# Nanobody variants against N-acetylglutamate synthase

The target, N-acetylglutamate synthase from Pseudomonadota: MNLNLNNKKFVNAKNTSNGEVSHETVFNYYQVGECIEATYSGGSITNGHLLGFMTSEKTFTMAYHHINQMNELRIGECNTEIEIQANGKIKLIENWQWRNGDCSTGESILIEI

The starting nanobody: AVQLQASGGGFVQPGGSLRLSCAASGFPFGSVYMGWFRQAPGKEREFVSAISQDGGTTYYADSVKGRFTISRDNSKNTVYLQMNSLRAEDTATYYCAALLDVDADQRDQEAYNYWGQGTQVTVSS

Modelled complex:
């Protein structure tokens, strides 16, 4: 299985209530080798970016930061598992933690579109 | 922008029929499950029916099984609900919705990502 996130778009399908990413948020992923980055915006997110690297054939770790519609800088880290769905689209299963504010944890699912 | 536009509701006598349509745009319609949900005044929204991306698998709530038929036309980006043998208890606002995660529970409204504005169905003698 040759997993590559380069030039792929994702939307949020599910997020715990303490997260700020919603189904209106679009992620544009890029990948060179094992280095992963993305930009994201939409919904309550004005502008966001993440940077990370592959930790196995199907997992990566990343740090993210964004500015929300309240003009707050939000920072976090995430461990992501990559799955291929029955229809061939990529699913990202995210276990994230805020690194500012209340530093709470959460889960989300992104689906390739 | 994502749009789901439901139509085809109206007033009908018990035993009558209606056909609902939901026109979709702004997402890859042929790659997602589509569903119908309904909500009567003062009640929680409930699952009615769902259909897989290629139309090969259909799901129905027990209360509508045998009377309602879900279908889709991917060339028109449209999902349909044919409602036969209508009863007073079918009176509700009917919503179409799109489910991006095809591995999710098709009956779980919390799993659906995009929602239409709904169309009113009233069954009254």
């Amino acid at each position: 299985m040759n997993l590559n996130l380069n030039n792929k778009k994702f939307v949020n399908a599910k997020n715990t209530s303490n997260g700020e990413v919603s189904h209106e948020t679009v992620f544009n992923y890029y990948q060179v080798g094992e280095c992963i980055e993305a930009t994201y915006s939409g919904g309550s997110i004005t502008n966001g970016h993440l940077l990370g690297f592959m930790t196995s054939e199907k997992t990566f770790t990343m740090a993210y930061h964004h500015i929300n519609q309240m003009n707050e800088l939000r920072i976090g880290e995430c461990n992501t598992e990559i799955e291929i769905q029955a229809n061939g689209k990529i699913k990202l299963i995210e276990n994230w933690q805020w690194r500012n504010g209340d530093c709470s944890t959460g889960e989300s699912i992104l689906i390739e579109i | 922008a994502v749009q789901l536009q439901a139509s085809g509701g109206g007033f009908v006598q018990p035993g009558g029929s209606l056909r609902l349509s939901c026109a979709a745009s702004g997402f890859p319609f042929g790659s997602v499950y589509m569903g119908w949900f309904r909500q009567a005044p003062g009640k929680e929204r409930e699952f009615v029916s769902a259909i897989s991306q290629d139309g090969g698998t259909t799901y129905y709530a027990d209360s509508v099984k045998g009377r309602f038929t879900i279908s889709r036309d991917n060339s028109k980006n449209t999902v349909y609900l044919q409602m036969n043998s209508l009863r007073a208890e079918d009176t509700a606002t009917y919503y179409c919705a799109a489910l991006l995660d095809v591995d999710a529970d098709q009956r779980d409204q919390e799993a659906y990502n995009y929602w239409g504005q709904g169309t009113q169905v009233t069954v009254s003698s």

The site on the target comprises strand residues V11, N12, A13, E83, Q85, K89, K91, I109 and I111, and loop residues H23, A86, N87 and I113. At the start, binder S31 in CDR1 makes a backbone hydrogen bond with target N87. In CDR3, L100 rests on target I111 and V102 on target Q85, while D101 touches target I111, hydrogen-bonds to Q85 and forms a salt bridge with K91.

Numbering is sequential along each chain, without an antibody scheme, and each variant is compared with its parent, the best design so far. All structures and outcomes here are computed predictions, with no laboratory measurement behind them.

## N to I at position 113

Problem: What does changing N to I at position 113, in CDR3, do?

Solution: It is predicted to boost binding, and the variant becomes the parent. The asparagine only grazes target N12, A13 and H23, whereas isoleucine settles against A13 and H23. A nonpolar side chain probably suits their methyl group and ring better than an amide does.

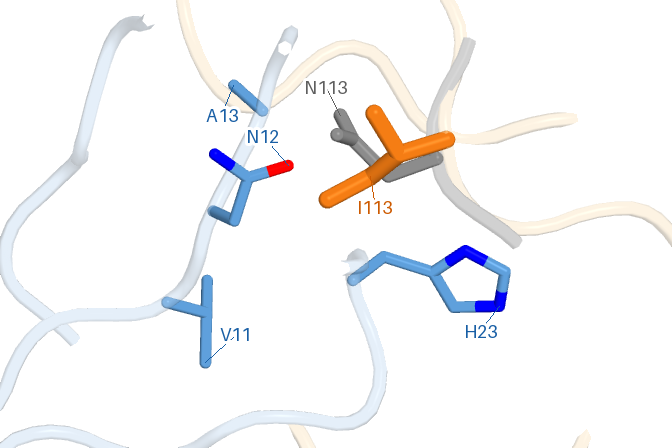
N to I at position 113, with the old side chain gray, the new one orange, and target V11, N12, A13 and H23 blue. Here and below, any dashes link polar atoms that lie close in one sampled model; the text counts only contacts that most of the models share.

## S to Y at position 31

Problem: How does S to Y at position 31, in CDR1, fare?

Solution: Predicted binding is about the same, so the parent stays. Both residues make the backbone hydrogen bond to target N87 and touch K89. The ring adds contact with N87, to no evident benefit.

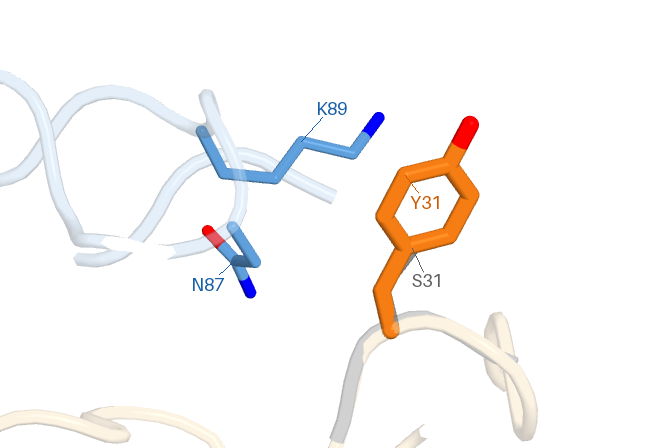
S to Y at position 31, beside target N87 and K89.

## P to D at position 28

Problem: What follows from P to D at position 28, in CDR1?

Solution: The edit is expected to enhance affinity and is carried forward. Proline lies against target I113, while aspartate meets target K89 in a salt bridge, a plausible source of the gain. Binder D103 also gains a salt bridge with target K91, and binder E110 a backbone hydrogen bond to target H23.

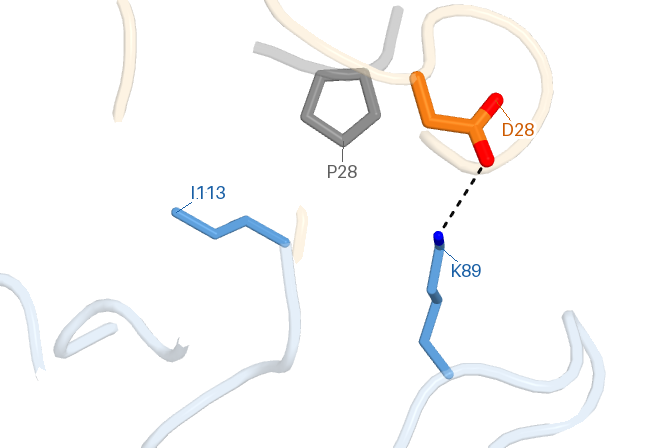
P to D at position 28, with target K89 and I113.

## Y to D at position 112

Problem: What is the effect of Y to D at position 112, in CDR3?

Solution: It is predicted to diminish binding greatly, and the parent stays. Tyrosine only brushes target H23, and the variant cannot be placed reliably on the target, so contacts do not explain the loss. The ring may support the shape of CDR3.

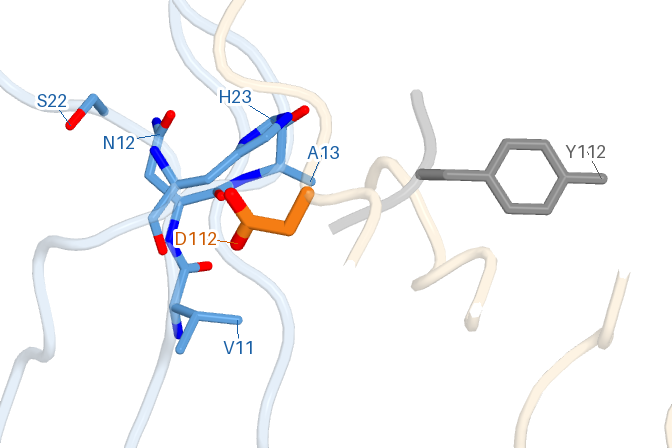
Y to D at position 112, laid onto the parent's pose near target V11, N12, A13, S22 and H23.

## S to G at position 31, L to I at position 100

Problem: How do S to G at position 31 (CDR1) and L to I at position 100 (CDR3) fare together?

Solution: They are expected to reduce affinity and are dropped. Glycine keeps the backbone bond to target N87 but loses serine's packing against N87 and K89. Isoleucine reaches target A13 as well as I111. Binder D101 and D103 gain hydrogen bonds to target Q85, while binder V102 and E110 lose their backbone bonds to the target. Glycine's flexibility or isoleucine's branching could be responsible.

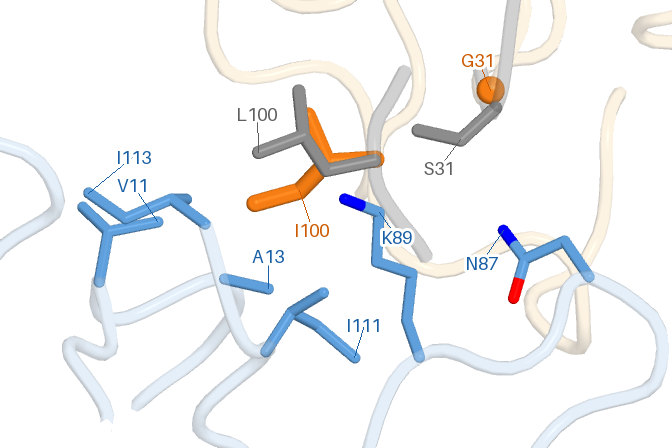
S to G at position 31 and L to I at position 100, with target A13, N87, K89 and I111 among the residues drawn.

## D to A at position 28, I to N at position 113

Problem: What comes of combining D to A at position 28 with I to N at position 113?

Solution: The pair is predicted to diminish binding sharply, so the parent stays. Alanine loses the salt bridge to target K89 and finds no lasting contact. Asparagine trades packing against target V11, A13 and H23 for a hydrogen bond to the N12 backbone, and other CDR3 contacts rearrange. Each edit removes a residue favored earlier, so both probably contribute.

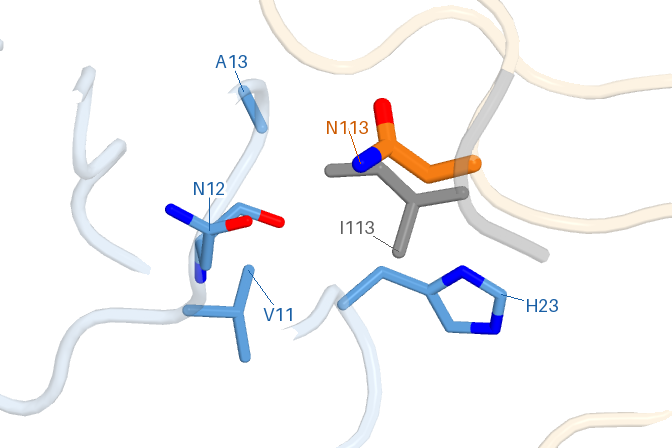
I to N at position 113, with target V11, N12, A13 and H23.

## E to S at position 110

Problem: What does E to S at position 110, in CDR3, do?

Solution: Expected affinity hardly moves, and the parent stays. Either residue makes the backbone hydrogen bond to target H23, which suggests that glutamate's length and charge matter little.

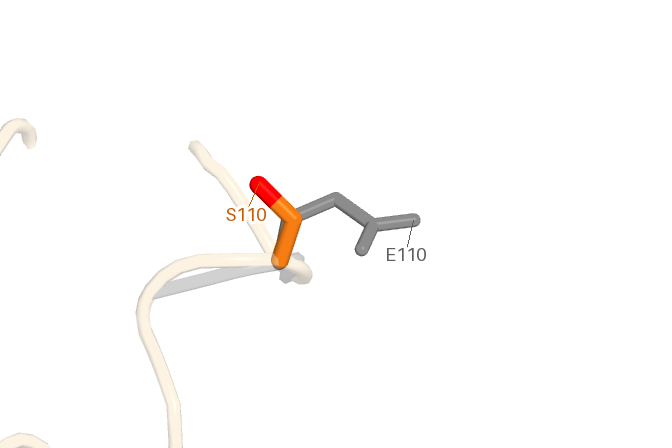
E to S at position 110, with no target residue close enough to draw.

## D to S at position 28, Y to F at position 114

Problem: What happens with D to S at position 28 plus Y to F at position 114, in CDR3?

Solution: Together they are expected to reduce affinity, and neither is kept. Serine gives up the salt bridge and scarcely reaches target K89. Phenylalanine sits against target V11 and I113, which tyrosine only skims. The lost charge pair is the likelier cause, though neither edit is tested alone.

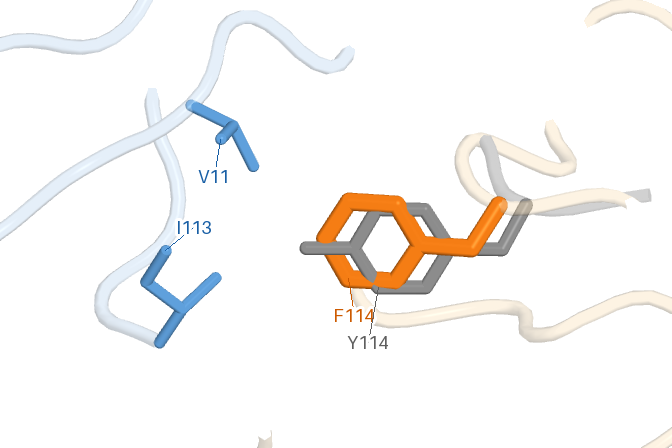
Y to F at position 114, beside target V11 and I113.

## D to S at position 101, I to T at position 113

Problem: How do two CDR3 edits, D to S at position 101 and I to T at position 113, fare?

Solution: They are predicted to diminish binding greatly, and the parent stays. At 101, the salt bridge to target K91 becomes a hydrogen bond, and contact with I111 disappears. Threonine touches target A13 and H23 and bonds to the A13 backbone, but misses V11. Binder D28 and S31 also lose their packing against target K89. Both the lost charge and the smaller nonpolar surface may count.

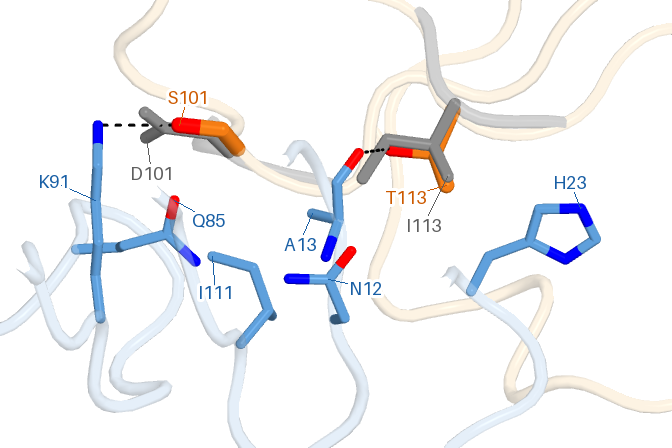
D to S at position 101 and I to T at position 113, with the parent laid onto the new pose near target A13, H23, K91 and I111.

## I to D at position 113

Problem: What follows from I to D at position 113?

Solution: This is expected to reduce affinity steeply, so isoleucine stays. Aspartate makes only glancing contact with target N12, A13 and H23, and binder E110 loses its backbone bond to H23. A charged group is costly to strip of water, which probably makes it a poor match for this largely nonpolar patch.

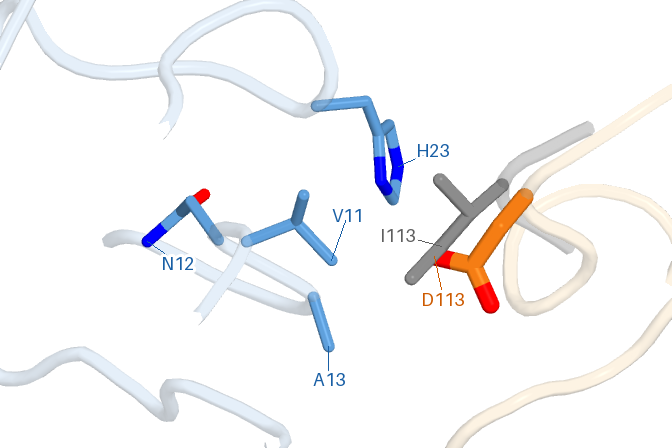
I to D at position 113, with target V11, N12, A13 and H23.

## Q to H at position 53

Problem: What is the effect of Q to H at position 53, in CDR2?

Solution: Predicted binding is essentially unchanged, and the parent stays. Histidine leans on target N87, which glutamine hardly reaches, while binder E110 loses its backbone bond to target H23. These changes may be minor or may cancel.

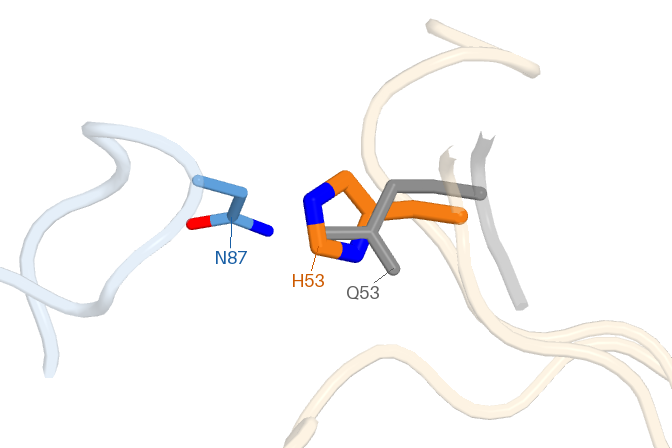
Q to H at position 53, beside target N87.

## Q to Y at position 53, V to D at position 102

Problem: What comes of Q to Y at position 53 together with V to D at position 102, in CDR3?

Solution: The pair is predicted to boost binding, and both edits enter the parent. Tyrosine rests against target N87. Aspartate keeps valine's packing and backbone bond with target Q85 and adds a salt bridge to K91. Binder L100 also gains a backbone bond to Q85. Fuller packing or charge pairing could help, but the credit cannot be divided.

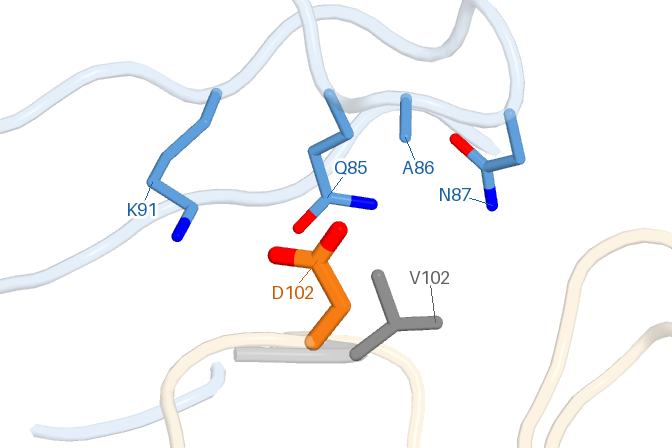
V to D at position 102, with target Q85, A86, N87 and K91.

## Y to L at position 53

Problem: How does Y to L at position 53 fare?

Solution: Expected affinity is about level, so tyrosine stays. Leucine loses most of the contact with target N87, suggesting that this contact contributes little.

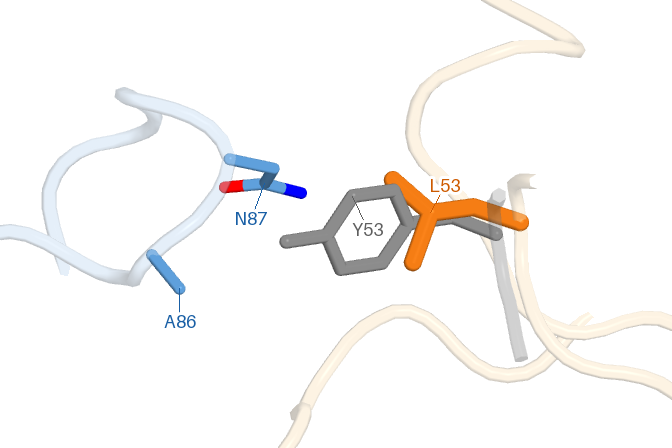
Y to L at position 53, near target A86 and N87.

## D to W at position 101

Problem: What does D to W at position 101 do?

Solution: It is predicted to diminish binding severely and is dropped. Tryptophan spreads over target A13, K14, I109 and I111, but the salt bridges from binder positions 101 and 102 to target K91 vanish, as does the backbone bond from binder L100 to target Q85. Added surface apparently cannot replace a small, well-placed charge, and the bulk may displace its neighbors.

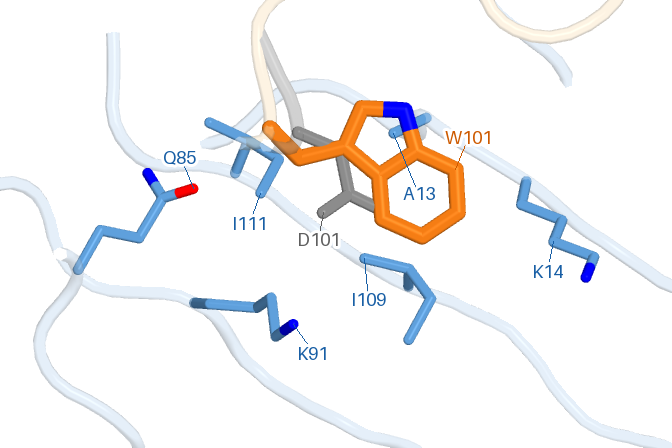
D to W at position 101, with target A13, K14, Q85, K91, I109 and I111.

## D to I at position 102

Problem: What happens with D to I at position 102?

Solution: The edit is expected to enhance affinity, and the variant becomes the parent. Isoleucine gives up the salt bridge to target K91, keeps the backbone bond to Q85, and extends its packing from Q85 to A86 and N87. With binder D101 and D103 already pairing with K91, covering this loop is plausibly worth more than another charge.

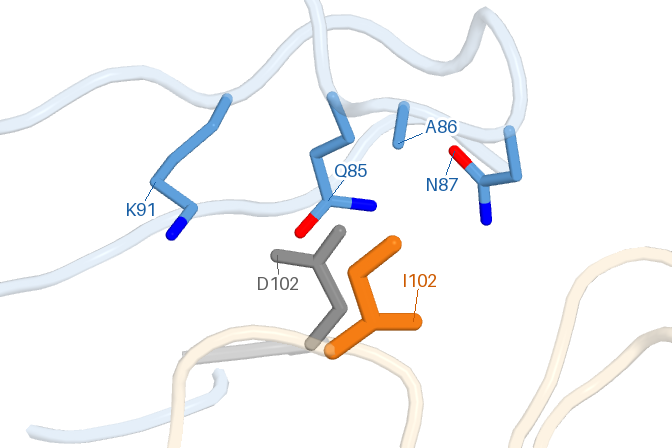
D to I at position 102, with target Q85, A86, N87 and K91.

## I to R at position 113

Problem: What follows from I to R at position 113?

Solution: Arginine is expected to reduce affinity greatly, so the parent stays. It touches target H23 and bonds to its backbone, but leaves V11 and A13. Binder L100, I102 and E110 lose their backbone bonds to the target, although D101 and D103 gain hydrogen bonds to target Q85. The long, charged side chain seems to unsettle CDR3.

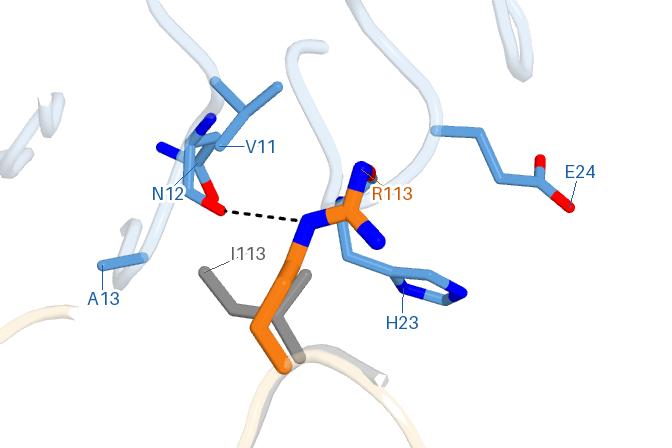
I to R at position 113, with target V11, N12, A13, H23 and E24.

## E to Y at position 110

Problem: What is the effect of E to Y at position 110?

Solution: Predicted binding is much the same, and the parent stays. The backbone bond to target H23 persists, as it does with serine, so it appears indifferent to the side chain.

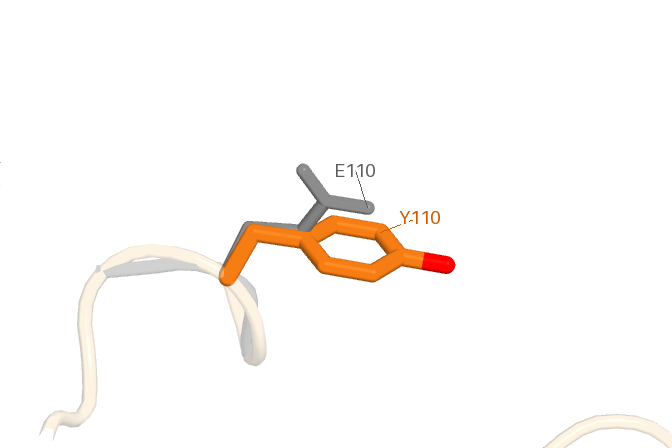
E to Y at position 110, with no target residue near enough to show.

## What this target wants from a binder

The best design overall is the variant made by D to I at position 102. It differs from the start by carrying D28, Y53, I102 and I113, which together are predicted to boost binding greatly, and its interface is modelled with confidence.

Its sequence: AVQLQASGGGFVQPGGSLRLSCAASGFDFGSVYMGWFRQAPGKEREFVSAISYDGGTTYYADSVKGRFTISRDNSKNTVYLQMNSLRAEDTATYYCAALLDIDADQRDQEAYIYWGQGTQVTVSS

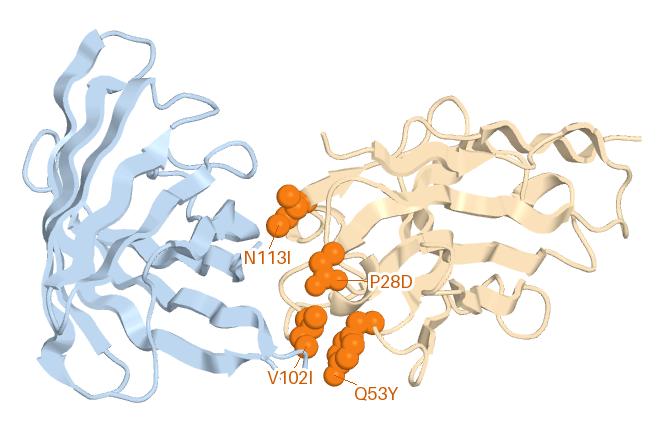
The whole final complex, with the target pale blue, the binder pale orange and the side chains that differ from the start as orange spheres.

The predictions favor small acidic side chains facing the target's lysines: binder D28 for K89, and binder D101 for K91. Binder D103 also pairs with K91, but lies near the like charge of target E83 and is not varied here. They also favor isoleucine at binder position 113, against target V11, A13 and H23, and at binder position 102, along target Q85, A86 and N87.

Backbone hydrogen bonds complete the modelled interface, joining binder S31 to target N87, L100 and I102 to target Q85, and E110 to target H23. Binder positions 53 and 110 tolerate the substitutions tried, and 31 accepts tyrosine.

The predictions argue against polar or charged residues at binder position 113, tryptophan at 101, and giving up the acid at 28 or 101. They also favor keeping binder Y112 over aspartate, even though it makes little direct contact with the target.